# Mutations in a nanobody designed against a Bacillaceae DUF2524 protein

The target is a DUF2524 domain-containing protein from Bacillaceae.

Target sequence: MATRQSVEDFLAKSSEVYDSASEQYETYLKQEHFNDPEYIEAQVKLEDLVNELNKLTLSANDQQKELLYRTRLQLQSLQNQMILKKSYQK

Starting nanobody, numbered sequentially along the chain: QVQLQESGGGLVQAGGSLRLSCTTSGFPFSPSELSWFRQAPGEEREFVGRIIEVFGRARYADSVKGRFTISRDNAKNTFYLQMNSLKTEDTAVYYCAARWMGIIDTYWGQGTQVTVSS

Folding the sequences together gives this model.
Amino acid sequence: MATRQSVEDFLAKSSEVYDSASEQYETYLKQEHFNDPEYIEAQVKLEDLVNELNKLTLSANDQQKELLYRTRLQLQSLQNQMILKKSYQK
Amino acid sequence: QVQLQESGGGLVQAGGSLRLSCTTSGFPFSPSELSWFRQAPGEEREFVGRIIEVFGRARYADSVKGRFTISRDNAKNTFYLQMNSLKTEDTAVYYCAARWMGIIDTYWGQGTQVTVSS
Repeated sequence: MATRQSVEDFLAKSSEVYDSASEQYETYLKQEHFNDPEYIEAQVKLEDLVNELNKLTLSANDQQKELLYRTRLQLQSLQNQMILKKSYQK
Repeated sequence: QVQLQESGGGLVQAGGSLRLSCTTSGFPFSPSELSWFRQAPGEEREFVGRIIEVFGRARYADSVKGRFTISRDNAKNTFYLQMNSLKTEDTAVYYCAARWMGIIDTYWGQGTQVTVSS
């Protein structure tokens, strides 16, 4: 069951994982080595967050669902960037 | 048309303060993520700080922690970088960068010069 505390705890964890993954993405753009273990680990952690978020959403109220939906879009935007590995110019 | 415009740069003595602004426009909703970067001549672009709406807090590079603070004014579509206790090594062109929810692109401002003299 989603409580206010459980959603806040999830958001705090998500913020940390997101920031670390963003750093890995920026580092890999500079290094041009996209298959490093840390990069792959960051992708795995983001996917684990999305799976956890989906489970949390099942028991969330309407207000919490809206926040979790926006959070999922944020996480998946970074996942998409990391999959595409696009650099708009080094 | 998306626009990010930095302002507030200038010349300041070491130990002083400046506040930079980044005003955003082009979408009917506010950015979900805003970052500040800086670049000194001959150096690579350096991350300064980032604020993400859904997480509700900012993260900073170690070199600026405790001295720089990001804030936002949603009514004005403006983000701020408050820079205190400035050092000569903070001299750089400062850029804001933003992402909007559901938009894959990152948009950049043209930059504003900050010069810290001893």

All structures and binding changes described here come from computational prediction, not from measurement.

## I103M

The first mutation places methionine at CDR3 position 103, where isoleucine only grazes target Ser77. Predicted affinity increases, and the mutant becomes the parent sequence. Met103 makes a backbone hydrogen bond to target Ser77. Elsewhere, binder Arg50 gains a salt bridge with target Glu26 and binder Phe55 reaches target Leu11, while binder Met101 leaves target Gln74. Since the bond at 103 uses the main chain, the benefit may come from how the loop settles.

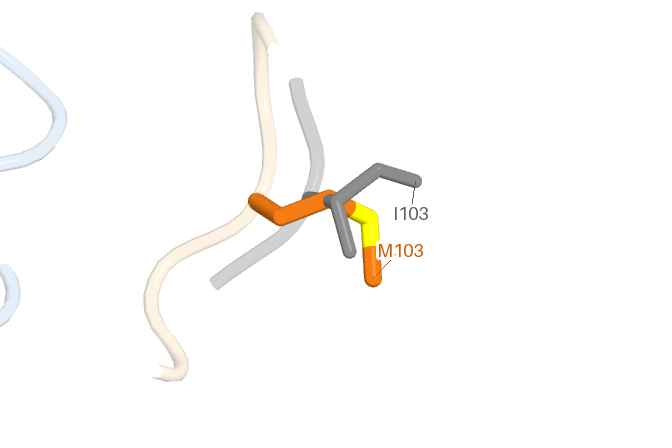
I103M, with the old side chain in gray and the new in orange; target residues, blue in the close-ups, are too distant to appear here. The close-ups each come from a single predicted structure, whose polar contacts are dashed; the text counts only contacts that most of the models share.

## M101K

Met101 in CDR3 rests against target Arg70 and Leu73. Replacing it with lysine is computed to be strongly unfavorable. Lys101 finds no lasting contact, plausibly because its positive charge is repelled by the arginine and poorly accommodated beside the leucine.

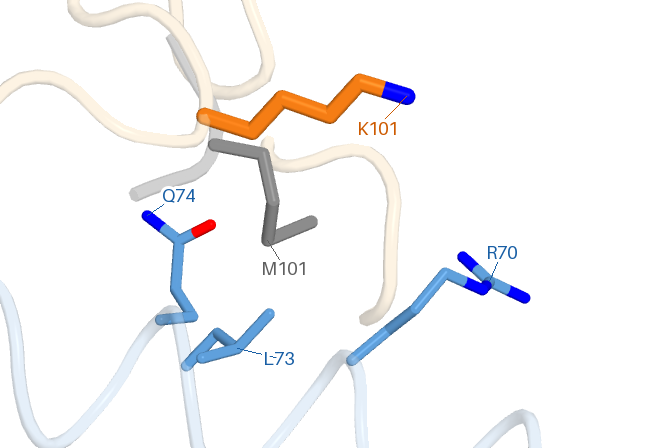
M101K with target Arg70, Leu73 and Gln74.

## R50Y and R59Y

Two CDR2 arginines become tyrosines. Binder Arg50 forms a salt bridge with target Glu26, while binder Arg59 pairs with target Asp19 and Glu23. The mutant is a far poorer predicted binder and cannot be placed on the target with confidence. Removing two positive charges opposite an acidic helical face is a likely cause, although their effects cannot be separated.

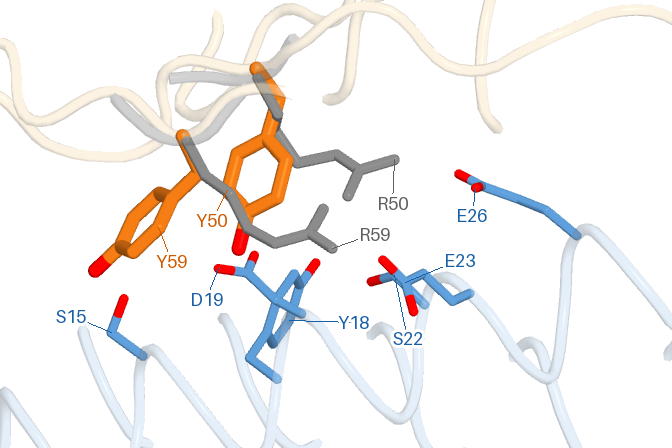
R50Y and R59Y overlaid on the parent pose, near target Asp19, Glu23 and Glu26.

## R99F and M101D

This mutant changes two CDR3 residues: Arg99, which hydrogen bonds to target Tyr18 and Ser77, and Met101, which lies against target Arg70 and Leu73. The calculation strongly disfavors the pair. Asp101 keeps the methionine's partners, but Phe99 merely leans on target Ser77. Several other contacts disappear, including the packing of binder Glu33 on target Tyr18. Phenylalanine's inability to replace the arginine's hydrogen bonds may account for part of the loss.

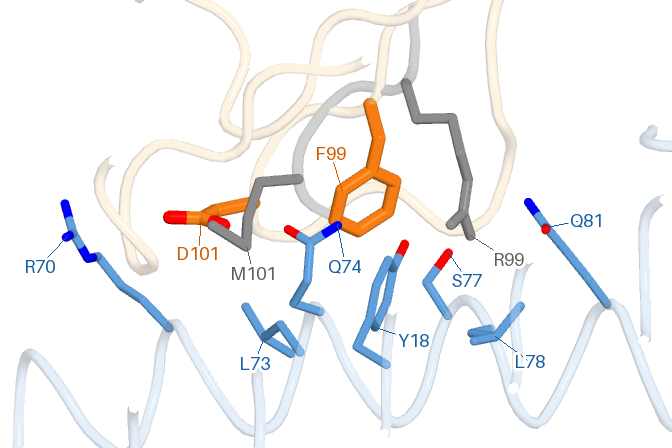
R99F and M101D among target Tyr18, Arg70, Leu73 and Ser77.

## R59T

Threonine replaces CDR2 Arg59, which lies against target Asp19 and forms salt bridges with both it and Glu23. Predicted affinity is essentially unchanged, so the mutation is not kept. Thr59 still touches target Asp19 and hydrogen bonds to it. Binder Arg50 switches from target Glu26 to Asp19, and framework Arg45 takes over the glutamate, suggesting that nearby arginines can cover for the missing charge.

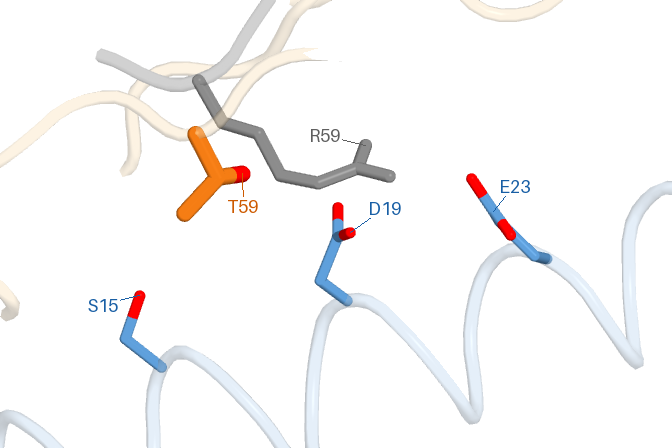
R59T beside target Ser15, Asp19 and Glu23.

## R99Q and M101V

In CDR3, glutamine replaces Arg99, the partner of target Tyr18 and Ser77, and valine replaces Met101 beside target Arg70 and Leu73. Predicted affinity decreases. Val101 sits against target Leu73 and Gln74, but Gln99 only brushes target Gln81, and binder Met103 loses its backbone bond. A shorter, neutral residue at 99 may be unable to sustain the polar network, though the valine could also contribute.

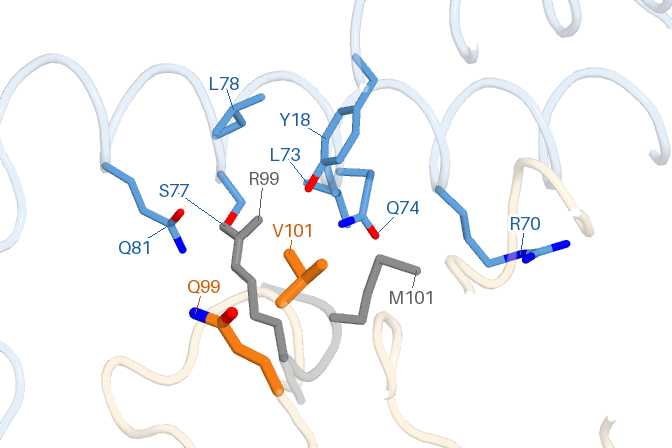
R99Q and M101V with target Tyr18, Leu73, Gln74, Ser77 and Gln81.

## R99K and M101P

The same CDR3 positions now receive lysine and proline, altering the residues that face target Tyr18 and Ser77 and target Arg70 and Leu73, respectively. This mutant is a better predicted binder, and both mutations join I103M in the parent sequence. Lys99 hydrogen bonds to target Tyr18, Ser77 and Gln81, whereas Pro101 scarcely reaches target Leu73. The lysine's amino group appears well suited to these three acceptors, and proline may stiffen the loop, but neither effect is isolated. Extensive packing at 101 is evidently dispensable here.

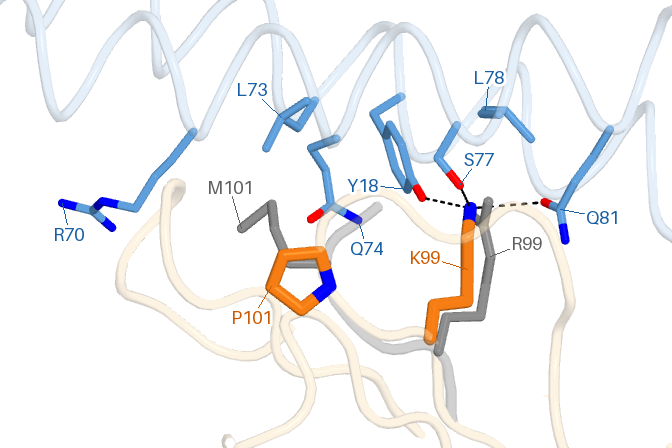
R99K and M101P with target Tyr18, Leu73, Ser77 and Gln81.

## I52E and R59Y

Within CDR2, Ile52 nestles against target Tyr18 and Gln74, and Arg59 now pairs with target Glu16 and Asp19. Changing them to glutamate and tyrosine is expected to hurt binding greatly. No reliable bound arrangement emerges. The pair puts a charge into a packing site and makes the loop more negative near acidic target residues, either of which could be responsible.

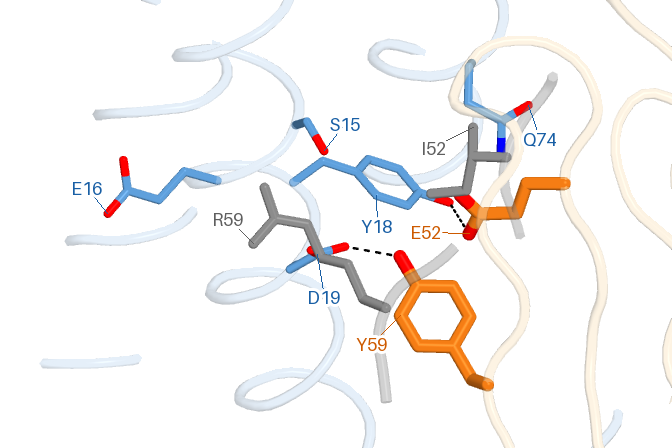
I52E and R59Y near target Glu16, Tyr18, Asp19 and Gln74.

## I52L and M103D

Leucine replaces CDR2 Ile52, which contacts target Tyr18 and Gln74, and aspartate replaces CDR3 Met103, whose backbone bonds to target Ser77. Predicted affinity decreases sharply. Leu52 retains only the tyrosine contact, Asp103 has no stable partner, and binder Glu33 loses its hydrogen bond to target Gln74. Altered branching at 52 and a new charge at 103 could each disturb the fit.

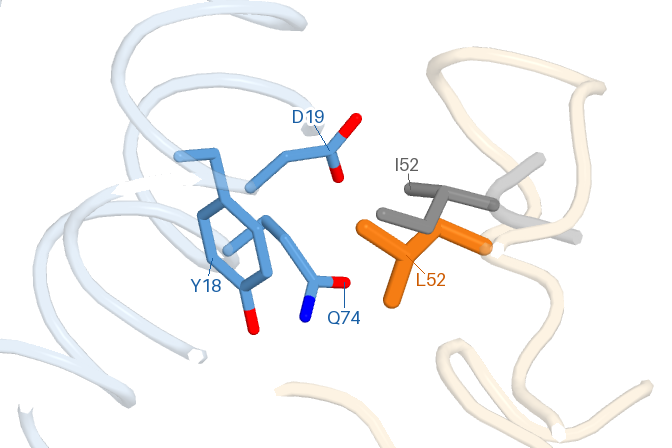
I52L with target Tyr18, Asp19 and Gln74.

## K99A and I104P

Alanine and proline replace CDR3 Lys99 and Ile104. The lysine bonds to target Tyr18, Ser77 and Gln81, while the isoleucine touches target Asn80 and Leu84 and bonds through its backbone to target Gln81. The combination is computed to be highly unfavorable. Neither new residue holds a contact, and the backbone bond of binder Met103 also goes. Alanine has no polar side chain and proline has no amide hydrogen, so the loop probably loses two anchors at once.

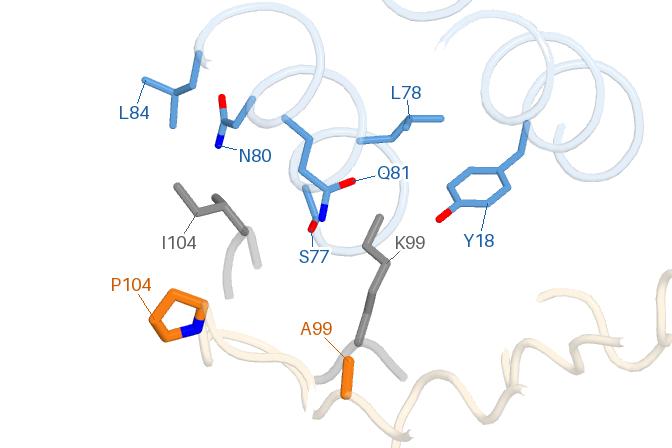
K99A and I104P with target Tyr18, Ser77, Asn80, Gln81 and Leu84.

## R59T alongside Lys99 and Pro101

R59T recurs in the current parent sequence, where this CDR2 arginine forms salt bridges with target Glu16 and Asp19. The calculation shows no clear preference, and arginine stays. Thr59 remains against target Asp19, with no replacement salt bridge elsewhere. These ion pairs may therefore add little, as is common when water competes for exposed charges.

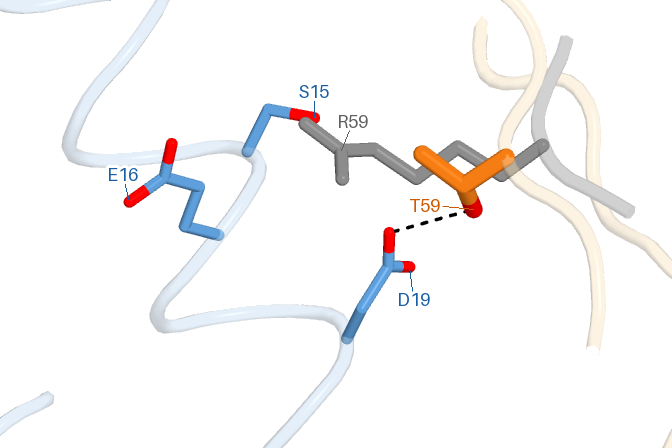
R59T beside target Ser15, Glu16 and Asp19.

## F29S and M103V

Phe29 in CDR1, which has no persistent target contact, becomes serine, and Met103 in CDR3, bonded through its backbone to target Ser77, becomes valine. The mutant is a comparable predicted binder, and the parent sequence stands. Ser29 also makes no lasting contact, and Val103 preserves the bond, consistent with neither original side chain being essential.

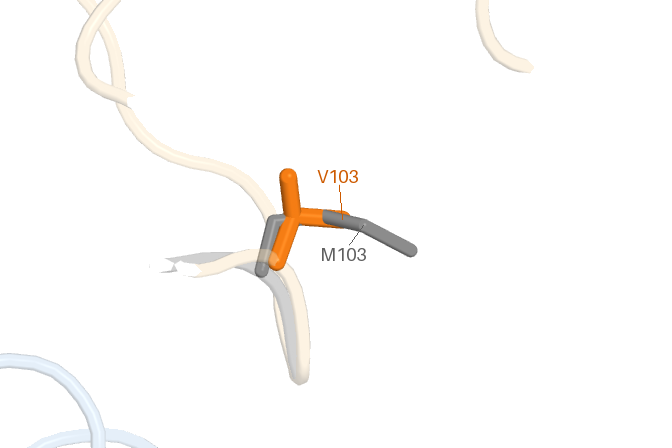
M103V, with no target residue near enough to be shown.

## I52V and K99H

Valine shortens CDR2 Ile52 beside target Tyr18 and Gln74, while histidine replaces CDR3 Lys99, the partner of target Tyr18, Ser77 and Gln81. The pair is disfavored by the calculation. Val52 keeps both contacts, but His99 bonds only to target Ser77, and binder Met103 loses its backbone bond. This pattern points to the shorter, more rigid histidine as the likelier cause, without isolating it.

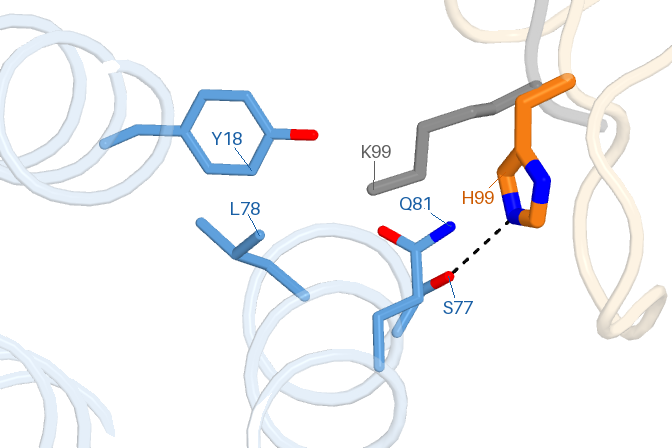
K99H with target Tyr18, Ser77, Leu78 and Gln81.

## I104E and D105P

Ile104 in CDR3 contacts target Asn80, Gln81 and Leu84, and its neighbor Asp105 just reaches the same glutamine. With glutamate and proline in their places, the nanobody is a much poorer predicted binder. Glu104 keeps the backbone bond to target Gln81 but loses the side-chain packing, and binder Lys99 no longer bonds to target Ser77. A carboxylate may be ill suited beside the leucine, or proline may distort the loop.

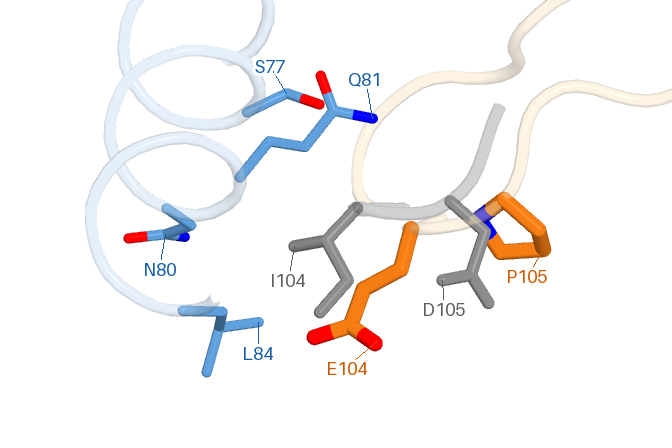
I104E and D105P facing target Ser77, Asn80, Gln81 and Leu84.

## I104T

A single mutation puts threonine in place of CDR3 Ile104, which rests on target Asn80 and Leu84 and bonds to target Gln81. The change is computed to be roughly neutral and is not carried forward. Thr104 keeps the backbone bond and lies against target Asn80 and Gln81, while binder Arg57 and Arg59 gain polar contacts with target Ser15 and Glu23, respectively. Threonine shares isoleucine's β-branching, which may preserve the local backbone shape.

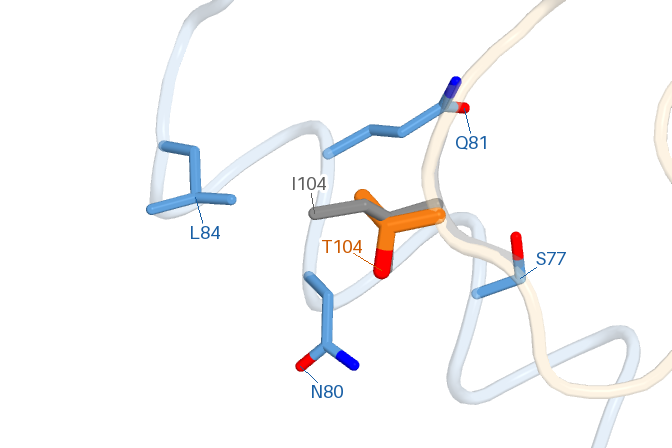
I104T facing target Ser77, Asn80, Gln81 and Leu84.

## I104P

Proline is now introduced alone at CDR3 position 104, where isoleucine supplies the backbone bond to target Gln81 and packing against target Asn80 and Leu84. Predicted affinity decreases steeply. Pro104 holds none of these contacts, and binder Ser32, Glu33 and Phe37 each lose an interaction too. This proline is thus sufficient for a large predicted loss even with Lys99 present, probably because its ring removes the amide hydrogen and constrains the main chain.

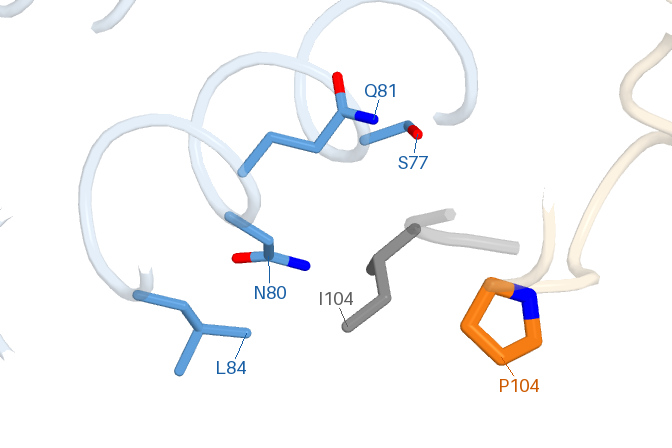
I104P facing target Ser77, Asn80, Gln81 and Leu84.

## I52V and M103V

Valines replace both CDR2 Ile52, against target Tyr18 and Gln74, and CDR3 Met103, with its backbone bond to target Ser77. The calculation favors this mutant, which becomes the parent sequence. Val52 retains both partners, while Val103 only skims the serine. These contacts do not explain the gain, and neither mutation is tested alone, but the backbone bond at 103 appears not to be required.

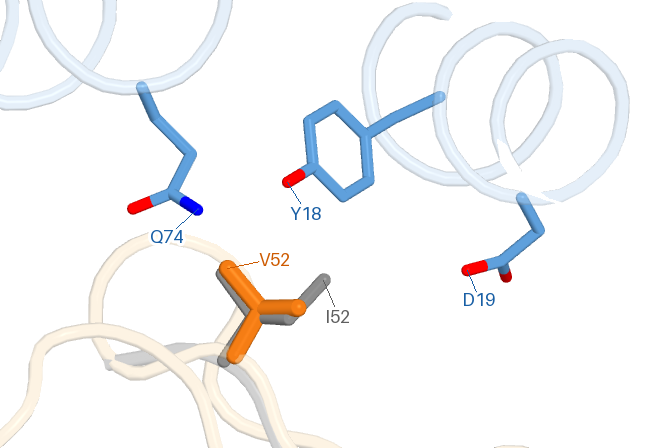
I52V with target Tyr18, Asp19 and Gln74.

## R50D and R57Y

In CDR2, Arg50 now lightly touches target Tyr18, Asp19 and Ser22, and Arg57 has no consistent partner. Converting them to aspartate and tyrosine is expected to hurt binding severely. The complex can no longer be modelled with confidence. Two positive charges are removed and a negative one is added near the acidic helix, so electrostatic repulsion is a reasonable explanation despite the sparse direct contacts.

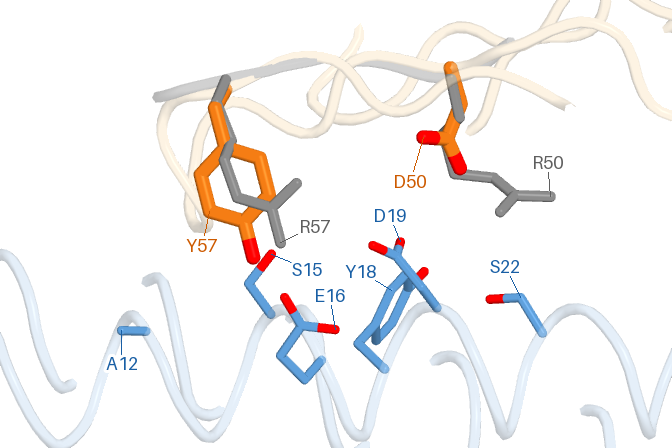
R50D and R57Y overlaid on the parent pose, near target Glu16, Tyr18, Asp19 and Ser22.

## I52V, R99K, M101P and I103V together

The best design carries I52V, R99K, M101P and I103V, the last by way of methionine. It is a far better predicted binder than the starting nanobody, and its interface is modelled with confidence.

Final sequence: QVQLQESGGGLVQAGGSLRLSCTTSGFPFSPSELSWFRQAPGEEREFVGRIVEVFGRARYADSVKGRFTISRDNAKNTFYLQMNSLKTEDTAVYYCAAKWPGVIDTYWGQGTQVTVSS

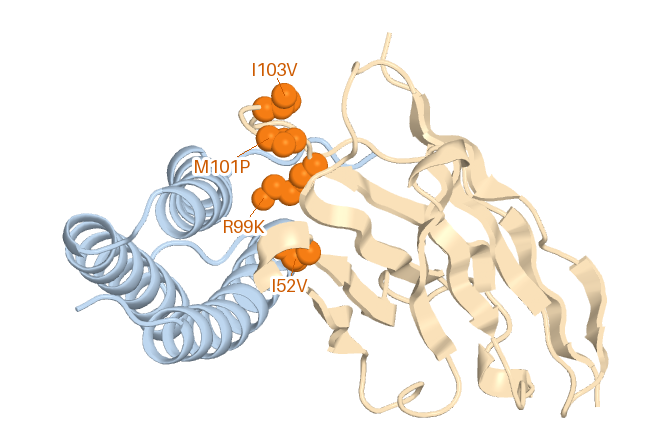
The final complex, with the target in pale blue, the nanobody in pale orange and side chains that differ from the start as orange spheres.

The predictions favor a binder that combines compact packing around target Tyr18 and Gln74 with hydrogen bonds to target Tyr18, Ser77 and Gln81. Binder position 99 is best served by a long, positively charged donor, with lysine reaching all three partners. Position 52 suits a β-branched hydrophobic residue, valine or isoleucine. Position 104 accepts isoleucine or threonine, which offer both packing and a backbone bond to target Gln81. Proline is accommodated at 101, and methionine or valine at 103.

Several unmutated residues complete the modelled interface, so their preferences remain untested. Binder Ser32 and Glu33 hydrogen bond to target Gln74, binder Val54 lies among target Leu67, Arg70, Thr71 and Gln74, and binder Phe55 covers target Ser14, Ser15 and Tyr18. Binder Phe37, Thr106 and Trp108 meet target Glu26, Gln81 and Gln89, respectively.

The predictions also favor keeping CDR2 positive opposite the target's acidic helix. Arg59 alone can give way to threonine, but every mutant that removes two arginines or adds an acidic residue in this loop fares much worse. The clearest individual mutations to avoid are M101K and I104P. Acidic residues at 101, 103 or 104, leucine at 52, and replacements other than lysine at 99 also occur only in disfavored mutants, although always alongside a second mutation.